The starting design was an 82-residue helical minibinder that laid its third and fourth helices across a strand and neighboring loops of TsaE, a tRNA threonylcarbamoyladenosine biosynthesis protein.

Target sequence: MIDAENIVVATSDDMHAFGVRLGRSLSAGDLLVLTGPLGAGKTTLARGIGEGLGVRGPVTSPTFVLARTHPSIVGGPPLVHVDAYRLSEPIELDDLDIDFAGSVVLVEWGRGMVDAVASRWVDVEIERPTGAVGSDENEADAVDEPRHIRITRHDQDPA

Starting binder: SRELWERVKERAGQAKTLKEFKAFIKLAREFAGKDEKLREAASAYKDNVEELHDPDADAAYQARFHRQQAISLVVAFRILQR

A model of the two together, with the target as the first chain:
């Protein structure tokens, strides 16, 4: 881990806007590992990333098919959206034959899976605020409940 | 066996035409039979083929995305069966 960033995102609209900004900054070969509990805003962020990249949507979690590919409609790279929840070993992620070099890849539940198939990636961790355990369990992105996003860049260059 | 699944995956990776990708829909449904998880994966693959097809886009360009979906289905079937 070479770099870390911490970002506070106040609302679900801000989460989506952050996703759009993040998506616009991504290029082919970029790999993101998205981590966060249910209700943290992962779906809102993923939709924003897809919009920022200009891909054909909708961008939703792949679930049983493991991976979905979203072609660009603006001449940019495609998005490959992976749900690694059901994968037991990194070799199973490798079996998907993903074109990491030619794509932007978003891996949900990928902590511990990508280090066997990639030398560079970015962890995007979404945390709910301490003390927010009260009555907002049915509102995944409550307007008044900020989220903390921790961005950690990984680079295995042994130089 | 792992060797059988690798051969099936290789064949999916060689597909080039929309007709071939649509043929995998029928094969996937037949393979899934009454297994609910396999049926759901096959249905998602069918939706992907139909949703991702762009009649105005270059066929070779699109084929790469369709092959990725077919490979993902094969890997998903292997994982869901174990």
């Amino acid at each position: 881990m070479i770099d870390a960033e911490n970002i506070v995102v106040a609302t679900s609209d801000d989460m989506h806007a952050f996703g759009v900004r993040l998506g616009r900054s991504l290029s082919a070969g970029d790999l993101l590992v998205l981590t966060g509990p249910l209700g943290a805003g992962k779906t809102t962020l993923a939709r924003g990333i897809g919009e920022g990249l200009g891909v054909r949507g909708p961008v939703t979690s792949p679930t049983f098919v493991l991976a979905r590919t979203h072609p660009s409609i603006v001449g940019g790279p495609p998005l490959v959206h992976v749900d690694a929840y059901r994968l037991s070993e990194p070799i199973e992620l490798d079996d998907l034959d993903i074109d990491f070099a030619g794509s932007v890849v978003l891996v949900e539940w990928g902590r511990g899976m990508v280090d066997a198939v990639a030398s560079r990636w970015v962890d995007v961790e979404i945390e709910r605020p301490t003390g927010a355990v009260g009555s907002d369990e049915n509102e995944a992105d409550a307007v008044d409940e900020p989220r903390h996003i921790r961005i950690t860049r990984h680079d295995q260059d042994p130089a | 066996s792992r060797e059988l699944w690798e051969r099936v995956k290789e064949r999916a990776g060689q597909a080039k035409t929309l007709k071939e990708f649509k043929a995998f829909i029928k094969l996937a449904r037949e393979f899934a039979g009454k297994d609910e998880k396999l049926r759901e994966a096959a249905s998602a693959y069918k939706d992907n083929v139909e949703e991702l097809h762009d009649p105005d886009a270059d066929a070779a360009y699109q084929a790469r995305f369709h092959r990725q979906q077919a490979i993902s289905l094969v890997v998903a079937f292997r994982i869901l069966q174990r």

All structures and outcomes here were computed, and none was measured in a laboratory.

Helix 3 ran from the target's hydrophobic Phe64 and Val65 toward its basic Arg68 and Arg56. Helix 4 hydrogen-bonded to the target's strand backbone, covered its Leu66 and Leu96, and ended near its Arg86 and Glu92. Helix 1 offered positive charges to the target's Asp95 and Asp97. Each mutant was built on the best design so far, called the reference, and compared with it.

F65M replaced a helix 4 phenylalanine that rested against the target's Thr69, Pro71 and Pro78. Once it was introduced, the design became a weaker predicted binder. Methionine still reached target Thr69 and Pro78 but missed Pro71; a flexible chain may have suited this surface less well than a flat ring.

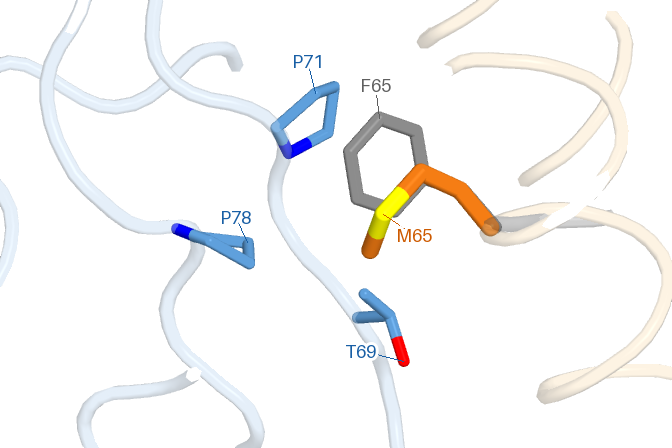
F65M beside target Thr69, Pro71 and Pro78, with the old side chain gray, the new one orange and target residues blue. The close-ups each come from a single predicted structure, whose polar contacts are dashed; a bond that most other predictions lack is treated as absent in the text.

Q68I/R78K altered helix 4, where Gln68 hydrogen-bonded to the backbone of target Leu96 and Arg78 formed a salt bridge with target Asp95. In silico, the pair left affinity about the same, and it was not kept. Ile68 leaned on target Asp97, while Lys78 found no lasting partner. New contacts from helix 3 may have offset the losses.

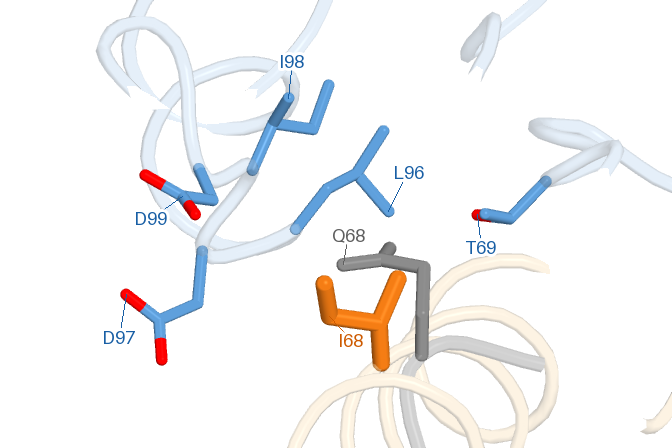
Q68I near target Thr69, Leu96, Asp97 and Ile98.

E40W/A76I enlarged Glu40 in helix 3, which touched target Phe64, and Ala76 in helix 4, which touched target Val65 and Leu66. With both applied, binding was predicted to go down sharply. Trp40 still met target Phe64, but Ile76 retained only Leu66. Crowding was a plausible cause, though neither substitution was isolated.

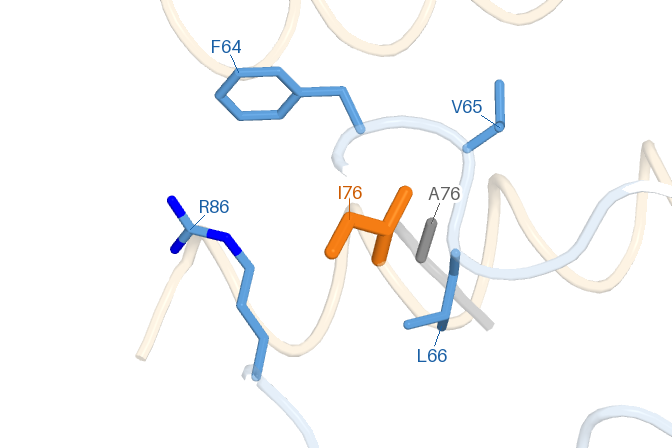
A76I among target Phe64, Val65, Leu66 and Arg86.

A44T changed a helix 3 alanine lying against target Val65. It was flagged as making little difference to predicted affinity, and the reference stood. Threonine made the same contact, suggesting room for a slightly larger group but no reward for it.

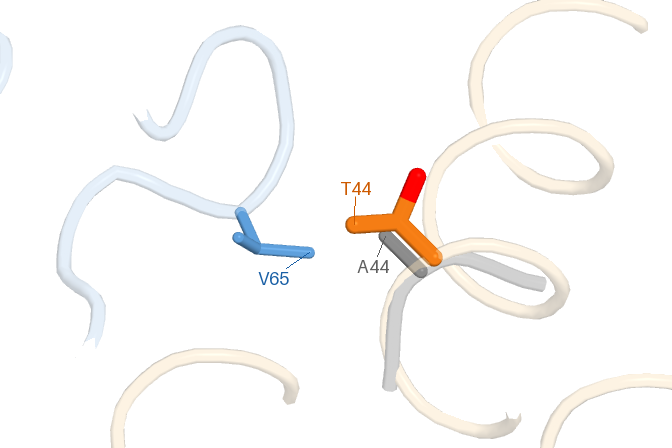
A44T next to target Val65.

A41L/N48W added bulk to helix 3, where Ala41 grazed target Phe64 and Val65 and Asn48 hydrogen-bonded to target Arg68. Once both were introduced, modelled binding became weaker. Leu41 settled against those hydrophobic residues, and Trp48 lay on target Arg68 and His70 without the hydrogen bond. The extra packing apparently did not repay the lost interactions, which included a bond from binder Ser72 to the target backbone.

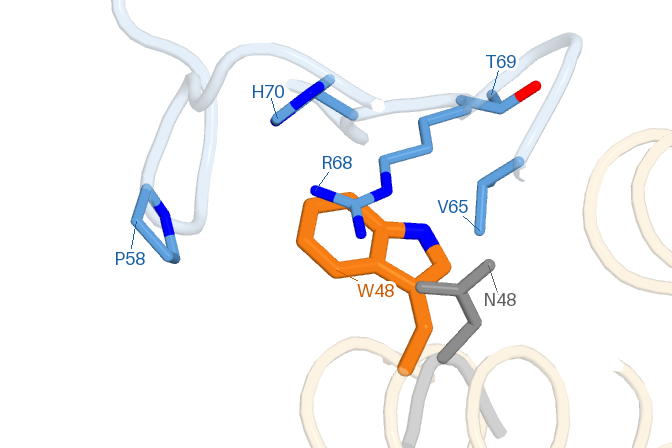
N48W with target Pro58, Val65, Arg68 and His70.

R2K exchanged the helix 1 arginine that paired with target Asp95. In silico, it lowered affinity. Lysine kept the charge but held no steady contact, perhaps because it lacked arginine's reach and broad hydrogen-bonding tip.

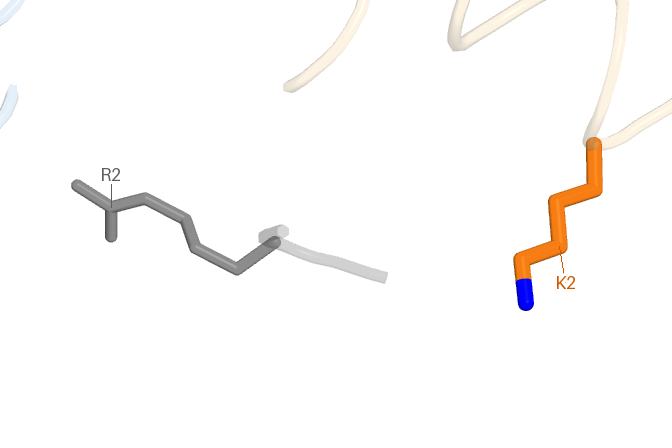
R2K, with the old binder laid onto the new pose and no target residue near enough to draw.

F65Y/R82Q changed the ring lying on target Thr69, Pro71 and Pro78, along with the binder's terminal arginine, which bonded to the target's Arg86 backbone, Ser88 and Glu92. With this pair applied, binding was expected to go down. Tyr65 preserved the ring's contacts, whereas Gln82 kept none of the arginine's, making the lost polar network the likelier cause.

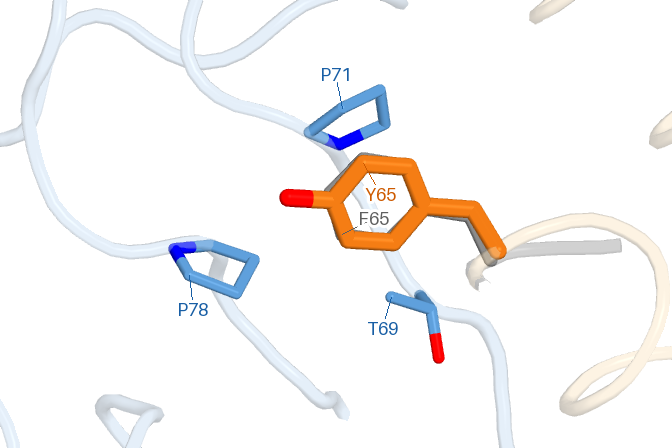
F65Y against target Thr69, Pro71 and Pro78.

E40L/N48S replaced the helix 3 glutamate on target Phe64 and the asparagine bonded to target Arg68. The prediction flagged an affinity gain, and this mutant became the reference. Leu40 stayed on target Phe64, Ser48 kept the hydrogen bond with less bulk, and helix 4 gained contacts with target Val65 and the Asp97 backbone. The helices may have seated better, although the credit could not be divided.

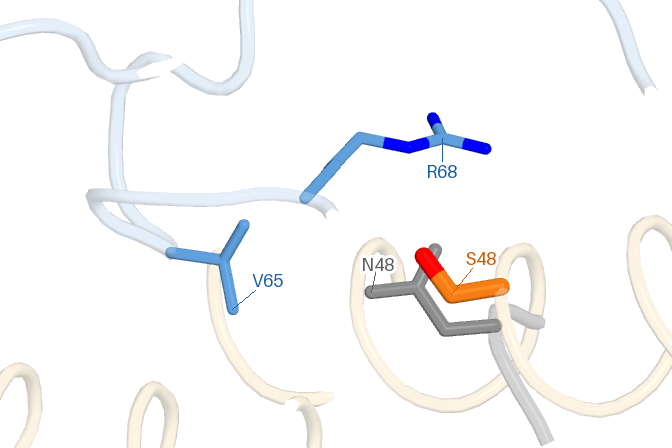
N48S beside target Val65 and Arg68.

L40D put a short acid in place of the leucine touching target Phe64. Once it was introduced, the design became a tighter predicted binder and the new reference. Asp40 still touched that ring, while binder Tyr45 engaged target Val65 and the Leu66 backbone, and binder Leu52 met target Arg68. Helix 1 lost its bonds to target Asp95, but also an unfavorable approach to it by binder Glu6. The gain may have come from this wider adjustment, since the local contact did not explain it.

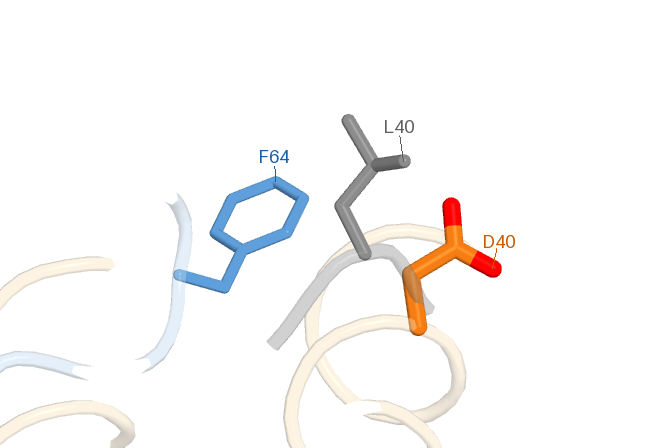
L40D next to target Phe64.

R64N/A76I altered helix 4, where Arg64 formed a salt bridge with target Asp99 and Ala76 touched target Leu66. In silico, the pair greatly lowered affinity. The binder could no longer be placed reliably, so no new contacts could be read. Both mutants containing Ile76 had now fared badly, casting suspicion on its rigid branching, though the lost charge could also have mattered.

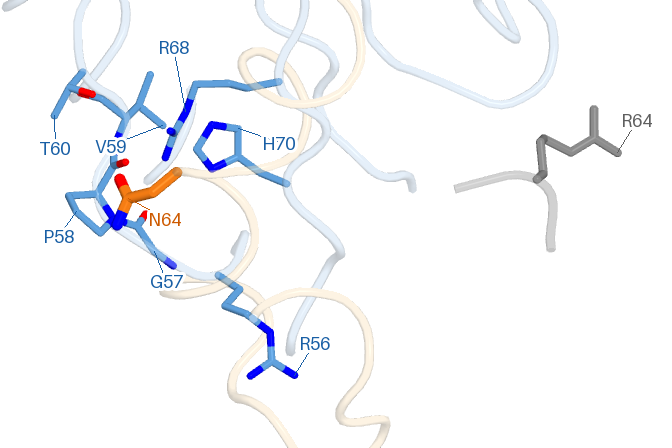
R64N, with the mutant laid onto the earlier pose, near target Arg56, Pro58, Arg68 and His70.

L52E/R67M replaced helix 3's Leu52, which lay against target Arg68 and His70, and helix 4's Arg67, which paired with target Asp97. With both applied, predicted binding went down steeply. Glu52 formed a salt bridge with target Arg68, but Met67 had no stable partner, and binder Asp54 lost its bridge to target Arg56. The new charge pair probably could not cover these losses and the cost of drawing glutamate out of water.

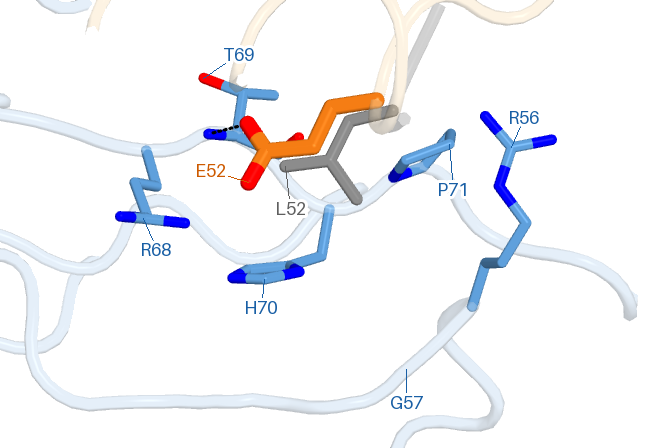
L52E among target Arg56, Arg68, Thr69 and His70.

Y45A/E51I/L52A changed helix 3, where Tyr45 held target Val65 and the Leu66 backbone, Glu51 paired with target Arg68, and Leu52 covered target Arg68 and His70. It was flagged for a large loss of predicted affinity. Ala45 only brushed target Val65, while Ile51 and Ala52 met target Pro58 and Pro71, respectively. These nonpolar contacts seemed a poor exchange for the polar bonds and broader packing.

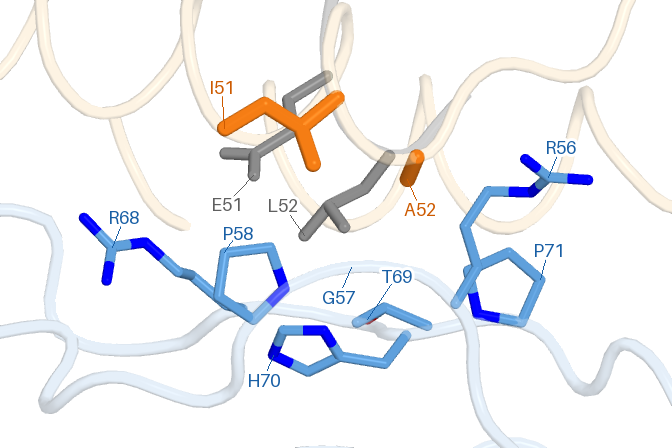
E51I and L52A near target Pro58, Arg68, His70 and Pro71.

Y45D/S72L replaced the same tyrosine and a helix 4 serine that lightly touched target Leu66, Ala67 and Leu96. Once the pair was introduced, the design became a far weaker predicted binder. No dependable pose emerged. An acid facing hydrophobic surface, or a leucine forced into a narrow space, could have been responsible.

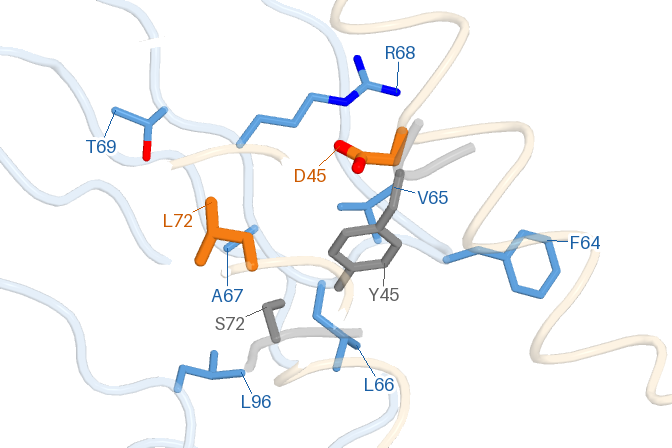
Y45D and S72L around target Val65, Leu66, Ala67 and Leu96.

R67K shortened the helix 4 residue paired with target Asp97. In silico, it did not appreciably alter affinity, and the reference was retained. Lys67 only skimmed that aspartate, suggesting that a nearby positive charge could serve without a firm salt bridge.

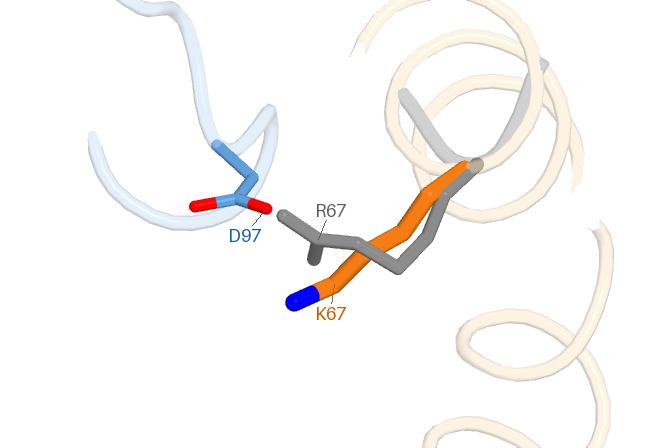
R67K beside target Asp97.

I71K placed a charge in helix 4 where isoleucine rested on target Asp97. With it applied, binding was predicted to go down markedly. Lys71 formed a salt bridge with that aspartate, but binder Arg67 lost its own, and binder Tyr45 lost its bond to the target backbone. The new pair appeared to displace existing interactions instead of adding to them.

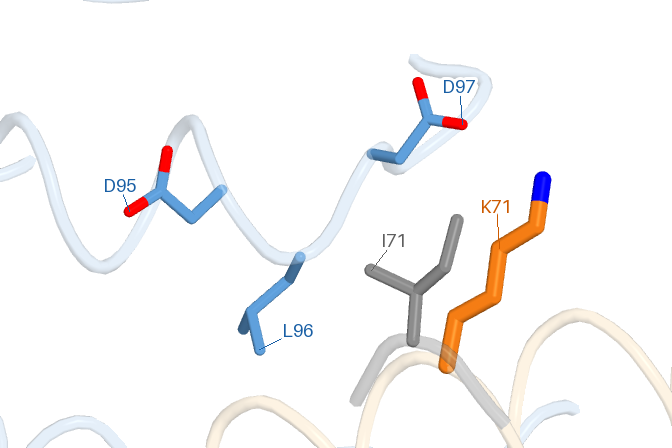
I71K near target Asp95, Leu96 and Asp97.

D40K/S48N reversed the helix 3 charge beside target Phe64 and restored asparagine where serine bonded to target Arg68. The prediction flagged a large affinity loss. Both new residues kept those partners, but binder Tyr45 let go of the target, and binder Lys37 came close to the like-charged target Arg86. Excess positive charge was a plausible cause, though the asparagine may have contributed.

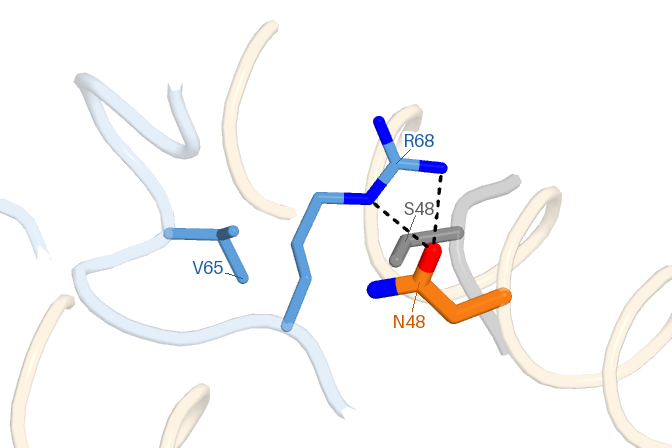
S48N with target Val65 and Arg68.

K37E/I71K/A76E changed Lys37 in helix 3, which had no steady partner, and Ile71 and Ala76 in helix 4, which touched target Asp97 and Leu66, respectively. Once these were introduced, the design became a tighter predicted binder and took over as the reference. Glu76 lay on target Phe64 and paired with target Arg86, while Glu37 only grazed the ring. Lys71 both packed and paired with target Asp97, and this time binder Arg67 kept its bridge. Since I71K alone had been harmful, its effect apparently depended on its companions, which may have helped by complementing target Arg86.

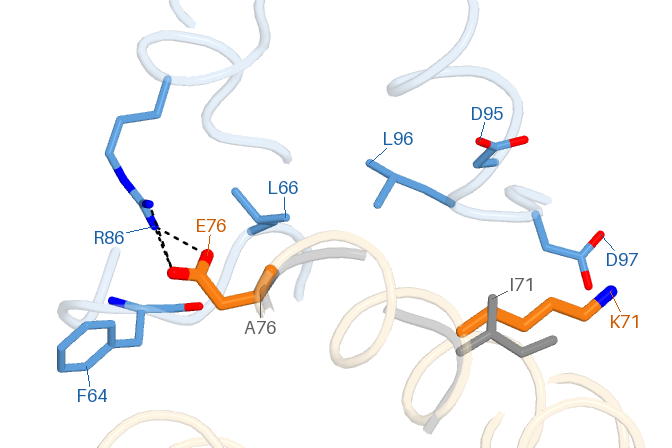
I71K and A76E with target Phe64, Leu66, Arg86 and Asp97.

F65Y/Q68Y/E76Q altered helix 4, where Phe65 touched target Thr69, Gln68 bonded to the backbone of target Leu96, and Glu76 engaged target Phe64 and Arg86. In silico, it greatly lowered affinity. Tyr65 kept its contact, Tyr68 traded the hydrogen bond for packing around target Leu96, and Gln76 bonded to the backbone of target Phe64 but lost the salt bridge. The missing polar interactions probably outweighed the added packing, though no substitution could be blamed alone.

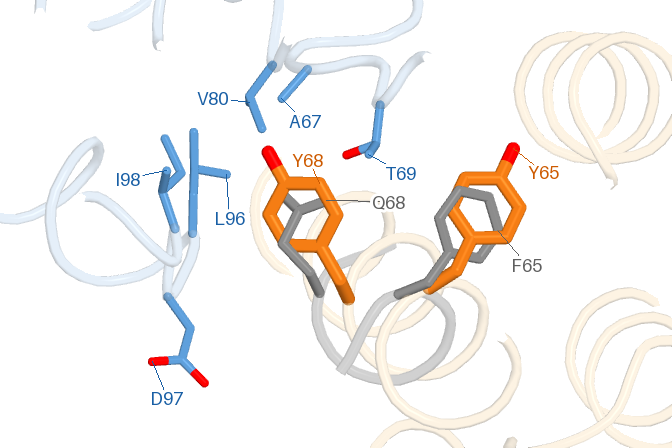
F65Y and Q68Y near target Ala67, Thr69, Leu96, Asp97 and Ile98.

The best design overall carried K37E/E40D/N48S/I71K/A76E relative to the start. It was predicted to bind far better, and its interface was modelled with confidence.

Final binder: SRELWERVKERAGQAKTLKEFKAFIKLAREFAGKDEELRDAASAYKDSVEELHDPDADAAYQARFHRQQAKSLVVEFRILQR

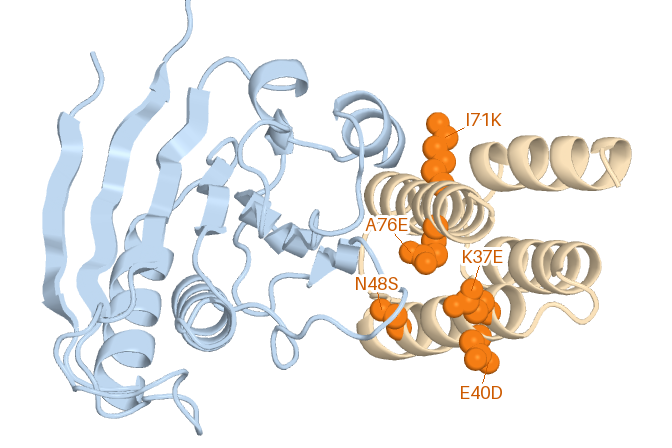
The whole final complex, with the target pale blue, the binder pale orange and side chains that differ from the start as orange spheres.

Taken together, the predictions favored a binder that matched the target's charges around a hydrophobic center. Near the target's Phe64 and Arg86, they preferred acids at binder positions 37, 40 and 76, although only Asp40 was tested alone. Facing the target's Asp97, Asp99 and Glu92, they favored positive side chains: Arg64, Arg82, and arginine or lysine at 67. Binder Lys71 was acceptable only alongside Glu37 and Glu76. Arginine was preferred to lysine at binder position 2, though its salt bridge later proved dispensable.

In the center, the favored binder kept aromatic Tyr45 and Phe65 and aliphatic Leu52, supported by Val75, Ile79 and Leu80, which were never varied. Its small polar Ser48 and acidic Glu51 held target Arg68, while its Gln68 and Gln69 bonded to the target backbone. Mostly on the evidence of combined substitutions, the predictions argued against giving the binder isoleucine at 76, bulk at 48 or 72, or lysine or tryptophan at 40, and against removing its Tyr45 or Arg82. A new salt bridge or a larger side chain was not enough in itself, and had to be weighed against the interactions it displaced.